Target, a DUF3263 domain-containing protein from Rhodococcus: MDAAILEFACRWLPYGGPPPDEIWIGFGMTTPGFDRRLSKILESVAAREVPAEVRARLRTQLSERARRWTIRSRSTLSS

Starting design, a 67-residue minibinder: MSRIEELIQEIARLIAQLAKLAAKLFALQAAGAPEEEIQKTRRQISSLSDQAAQLTDLLEEEIAKAQ

Predicted structure:
Amino acid sequence: MDAAILEFACRWLPYGGPPPDEIWIGFGMTTPGFDRRLSKILESVAAREVPAEVRARLRTQLSERARRWTIRSRSTLSS
Amino acid sequence: MSRIEELIQEIARLIAQLAKLAAKLFALQAAGAPEEEIQKTRRQISSLSDQAAQLTDLLEEEIAKAQ
């Protein structure tokens, strides 16, 4: 599972990360759920096989996606 | 029914619907269905997945309020 998540995340790295349909089809997860799991994996020994530069880009991307999720969720839940 | 119970039921309903859409997508792809129909189904999966995530955020907020 962790290796599959890492490989998948790397494949989508040039495209801003995996879109929600691909995440659901592949892993049965929501986008925030997938991103939280990937964040934990990046802090584990399982991520050592991924080059440090790629890990750094994944972490940056995760931070950007988390921020965008918060902004989008607040905008969608208008009063 | 409490607010928490309502959110749990709605999330469960969305997850069941997502499972049906994923099965539909598999069948459409196996049948060689038009790309337009495949992409429509993928957009539905994306939309419902985001809705489920939004409701999960709300559920977590409601649980935190109860504590």

Two binder helices face the site. From helix 1, I15 and L18 rest against target W24, and L25 against target I25. Along helix 2, R42, I45 and S46 meet the area around target D21, while A53, Q54 and D57 gather around target W69 and L58 reaches target L77. All structures and effects on binding described here come from computation rather than experiment.

## R42K

The R42K mutant is predicted to bind less avidly than the starting design. Binder R42 lies against target D21 and forms salt bridges with both D21 and E22, whereas the lysine mutant has no reliable bound structure. Positive charge alone seems insufficient, perhaps because arginine's broad guanidinium group spans two carboxylates more easily.

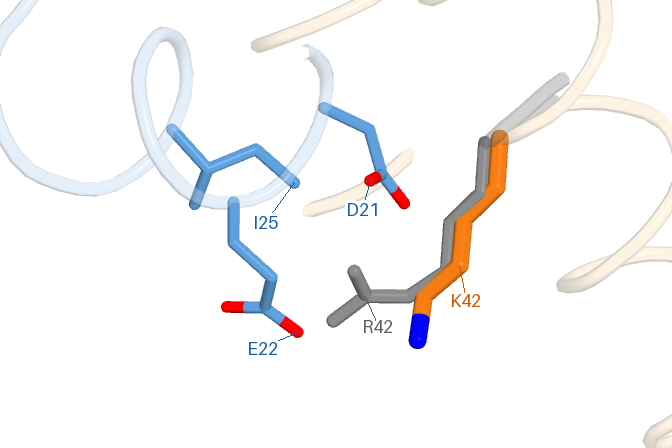
R42K overlaid on the earlier design's pose, with the old side chain gray, the new one orange, and target D21, E22 and I25 blue. These views use one predicted model apiece and draw its polar contacts as dashes; a bond that most other predictions lack is treated as absent in the text.

## F26Y

According to the prediction, F26Y makes the binder better at holding the target. The mutation adds a hydroxyl to an aromatic ring in helix 1. Neither ring touches the target consistently, so the contacts do not explain the gain. F26Y becomes the best design so far.

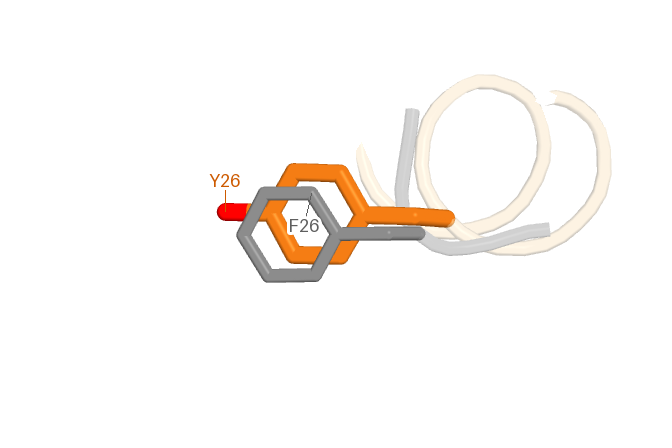
F26Y, with no target residue close enough to draw.

## K20E

For K20E, predicted binding is much higher than for F26Y alone. This helix 1 position has no lasting target contact before or after the charge reversal. Longer-range electrostatics may contribute, since the target has more basic than acidic residues, but no direct interaction accounts for the result. K20E/F26Y is carried forward.

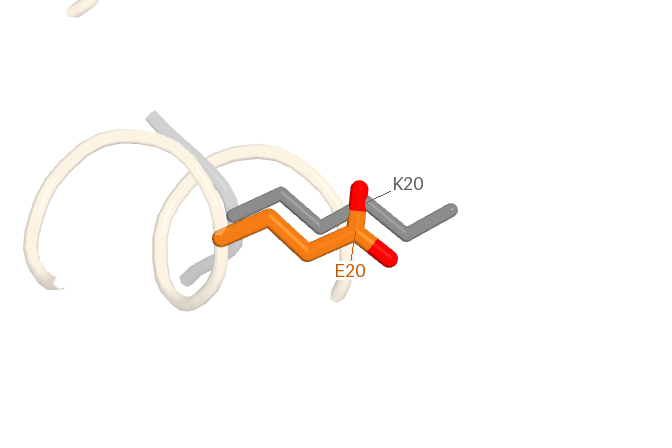
K20E, with no target residue near enough to show.

## D50W

The D50W variant's computed affinity decreases sharply, and the mutation is dropped. In the best design so far, D50 on helix 2 sits against target P20 and W69 and forms a salt bridge with R72. Tryptophan touches all three plus T31, while binder I15 and D57 gain packing against target W24 and W69, respectively. The added contact apparently cannot offset the lost charge pair or the bulk of the indole.

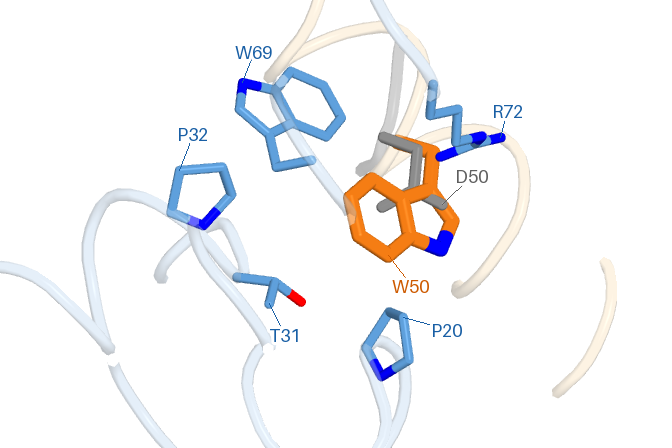
D50W among target P20, T31, P32, W69 and R72.

## R42N

The R42N mutant is expected to bind far less avidly than K20E/F26Y. It cannot be placed on the target with confidence. Asparagine is short and neutral, so the likely cost is the pair of salt bridges from binder R42 to target D21 and E22.

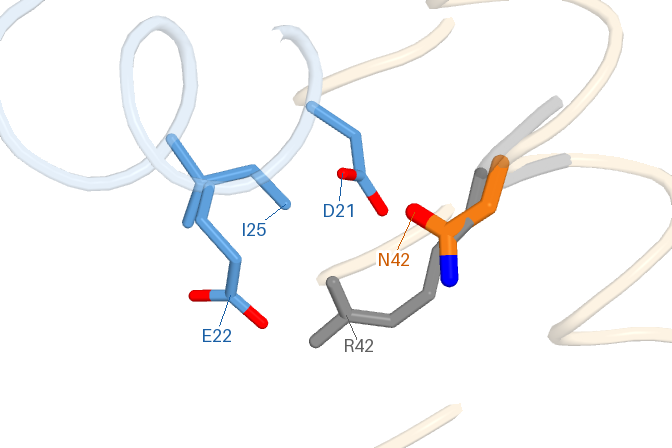
R42N overlaid on the earlier design's pose, beside target D21, E22 and I25.

## R42H

In the model, R42H makes the binder much worse at holding the target. The bound arrangement is again uncertain. Histidine is shorter than arginine and mostly uncharged at neutral pH, which probably makes it a poor partner for target D21 and E22. R42 stays.

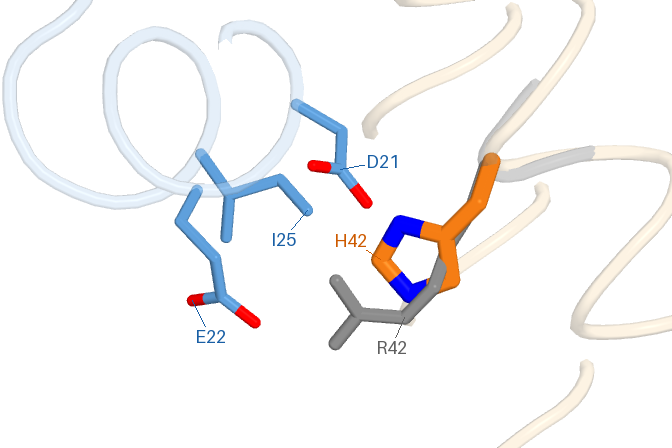
R42H superimposed on the earlier design's pose, with target D21, E22 and I25.

## I8T/A19N

For I8T/A19N, predicted binding is higher than for K20E/F26Y. Both positions lie in helix 1, and neither previously made a stable target contact. T8 still makes none, while N19 grazes target W24, and binder I15 regains the packing against W24 seen in the starting design. A better fit around that ring may help, but the two mutations cannot be credited separately. I8T/A19N/K20E/F26Y becomes the best design so far.

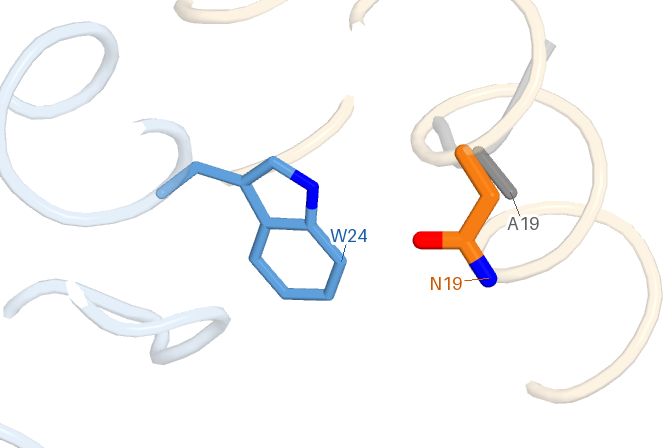
A19N beside target W24.

## Q54M

The Q54M variant's modelled affinity is roughly maintained. Binder Q54, in helix 2, leans on target W69; methionine keeps that contact and also reaches T76. Either flexible side chain appears able to cover the ring, and the extra contact brings no clear advantage. Q54 is retained.

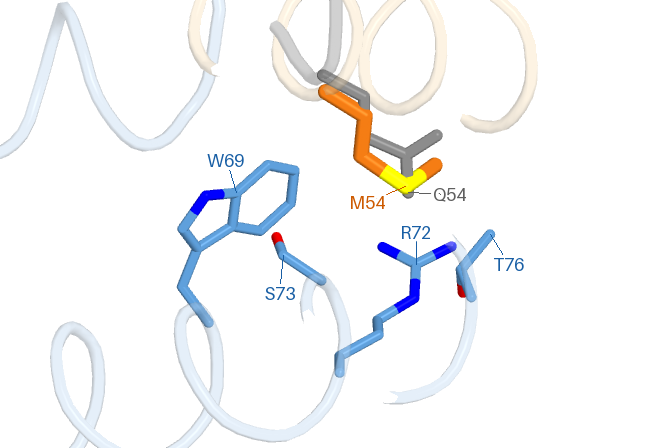
Q54M with target W69, R72, S73 and T76.

## S49Q

The S49Q mutant is predicted to bind far less avidly than the best design so far. Binder S49, in helix 2, only brushes target P20, W24, M29, T30 and T31. Glutamine presses against P20, W24 and T30 and hydrogen-bonds to the backbones of P20, M29 and T31, with a further bond to T31. Crowding, or the cost of burying a polar amide, may outweigh these interactions. Serine stays.

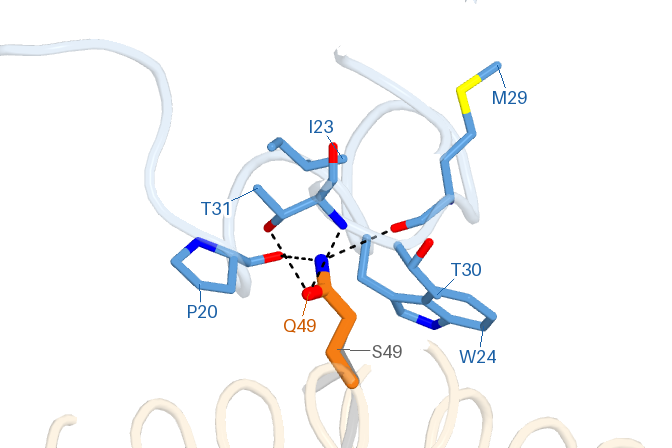
S49Q among target P20, I23, W24, M29, T30 and T31.

## D57Y

According to the prediction, D57Y makes the binder worse at holding the target. Binder D57, in helix 2, hydrogen-bonds to target W69, whereas tyrosine makes only glancing contact with S73 and R74. A carboxylate is a good acceptor for the indole NH, and losing that bond plausibly explains the decline. D57 is kept.

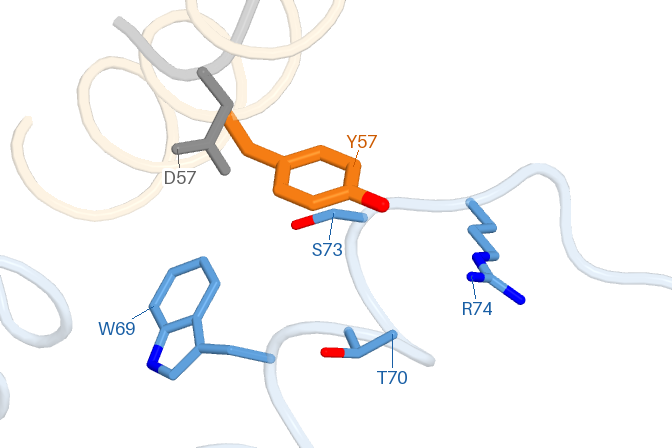
D57Y with target W69, T70, S73 and R74.

## A53N

For A53N, computed binding is much lower. The methyl group of binder A53, in helix 2, nestles against target T30, P32 and W69, while the mutant yields no dependable complex. This snug spot probably has little room for a larger, polar side chain, and alanine remains.

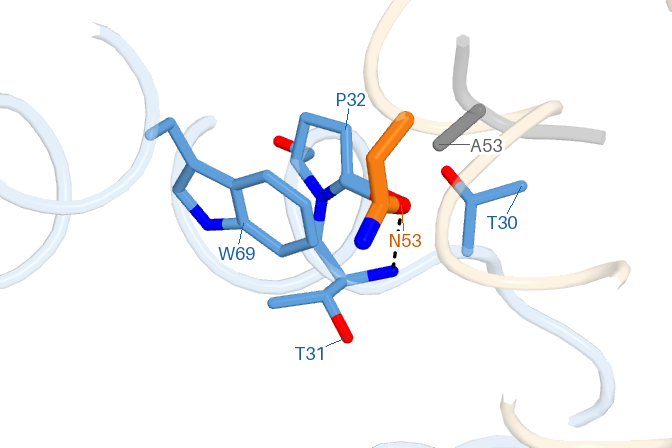
A53N with target T30, T31, P32 and W69.

## I45T

The I45T variant's predicted affinity decreases. Binder I45, in helix 2, contacts target D21, W24 and I25. Threonine keeps the first two but loses I25, and neighbouring binder S46 gains a hydrogen bond to D21. The greater hydrophobic reach of isoleucine seems worth more than that bond, and I45 stays.

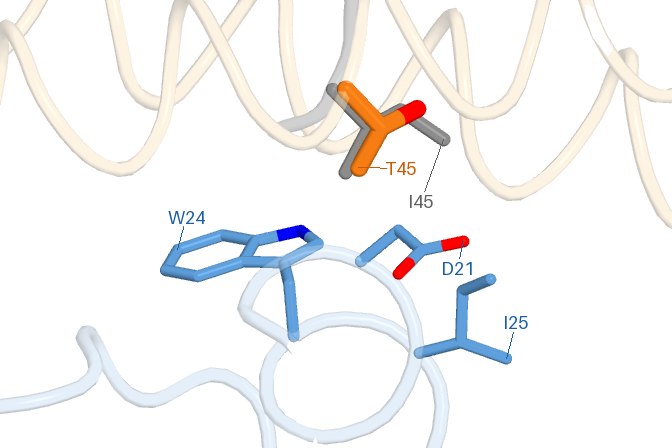
I45T beside target D21, W24 and I25.

## L18F

The L18F mutant is expected to bind far less avidly than the best design so far. Binder L18, in helix 1, lies against target W24, but with phenylalanine no convincing binding mode emerges. Both residues are hydrophobic, which suggests that the larger, rigid ring is a poor fit. The mutation is discarded.

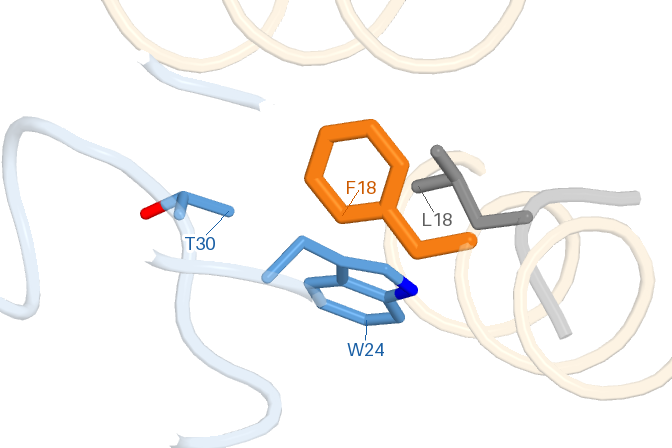
L18F with target W24 and T30.

## N19Y

In the model, N19Y leaves the binder about as good at holding the target as before. Tyrosine turns the light touch of binder N19 on target W24 into fuller packing, and binder L58 picks up contact with target L77. As with Q54M, more contact gives no evident benefit, and N19 is retained.

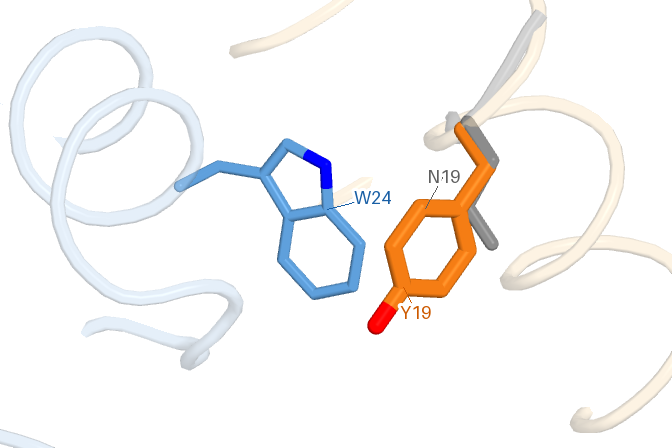
N19Y beside target W24.

## S49M

For S49M, predicted binding is much lower. The light contacts of binder S49 with target P20, W24 and the M29–T31 stretch give way to an unresolved binding mode. Polar glutamine and nonpolar methionine both fare badly here, pointing to size as the likely shared problem. S49 is kept.

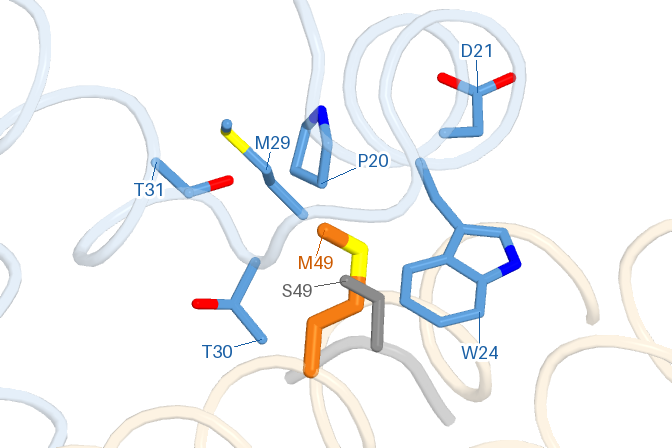
S49M among target P20, D21, W24, M29, T30 and T31.

## D50Y/A53N

The D50Y/A53N variant's computed affinity decreases steeply. In the best design so far, binder D50 and A53 both touch target W69, and A53 also meets T30 and P32; the double mutant has no trustworthy placement. A53N alone already causes a large predicted loss, so the effect of D50Y is unknown. Neither mutation is kept.

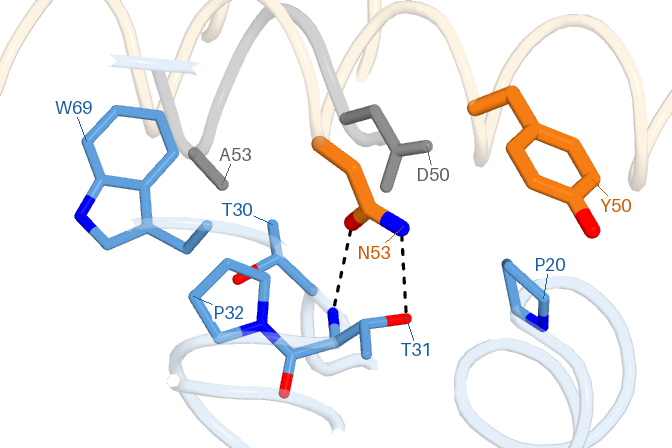
D50Y/A53N with target P20, T30, T31, P32 and W69.

## R42N in a different background

The R42N mutant, now made from I8T/A19N/K20E/F26Y, is predicted to bind far less avidly than that design. Once more it has no reliable bound structure. The addition of I8T/A19N apparently does not relieve the binder's dependence on salt bridges to target D21 and E22, and arginine stays.

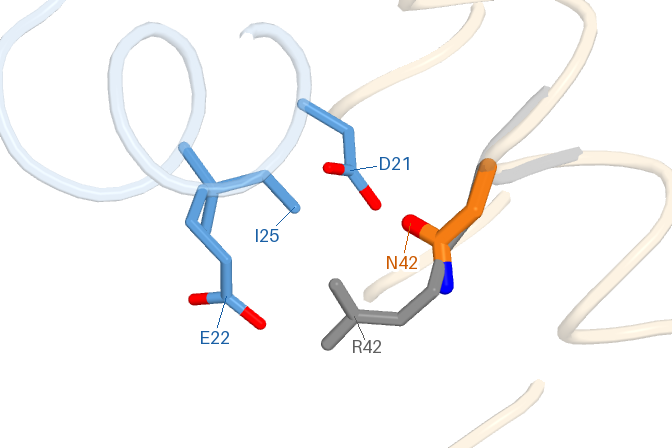
R42N laid onto the earlier design's pose, with target D21, E22 and I25.

## L18D

According to the prediction, L18D makes the binder much worse at holding the target. Aspartate puts a short, charged side chain where binder L18 covered target W24, and the mutant's position on the target is uncertain. Together with L18F, this suggests that the site needs both the hydrophobicity and the shape of leucine, which is retained.

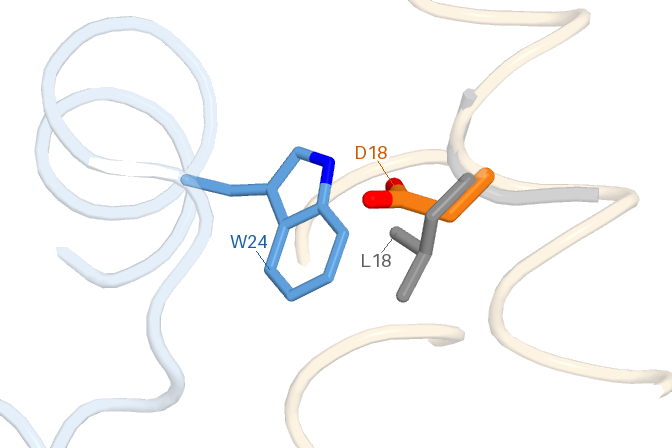
L18D overlaid on the earlier design's pose, beside target W24.

## The final design

The best design overall is I8T/A19N/K20E/F26Y: MSRIEELTQEIARLIAQLNELAAKLYALQAAGAPEEEIQKTRRQISSLSDQAAQLTDLLEEEIAKAQ

It is predicted to bind far better than the starting design, and its interface is modelled with confidence. None of its four mutated residues is among the main contacts.

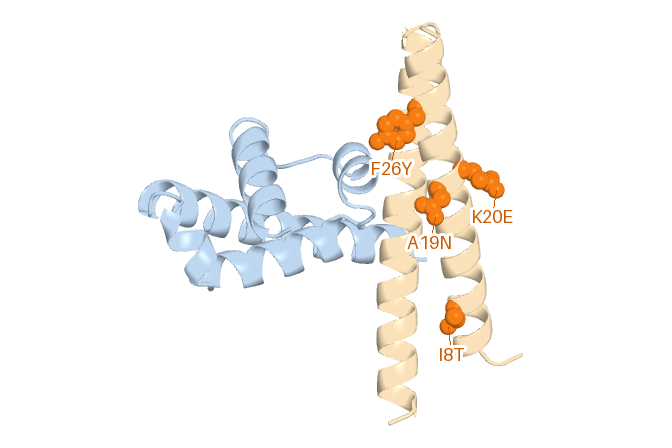
The final complex, with the target pale blue, the binder pale orange, and the I8T/A19N/K20E/F26Y side chains as orange spheres.

## What the target wants from a binder

The predictions favor arginine at binder position 42 to pair with target D21 and E22; lysine, histidine and asparagine all fall short. Target W24 and I25 are covered by the aliphatic binder residues I15, L18, L25 and I45, with leucine preferred over phenylalanine or aspartate at 18, and isoleucine over threonine at 45. Around target W69, the favored binder residues are aspartate at 50, alanine at 53 and a hydrogen-bonding aspartate at 57, while 54 accepts glutamine or methionine.

Outside the main contacts, the predictions favor binder E20, Y26 and the T8/N19 pair, with tyrosine about equally suitable at 19. They argue against enlarging binder S49 or A53, putting tryptophan at 50, or giving up a salt bridge or hydrogen bond for extra bulk.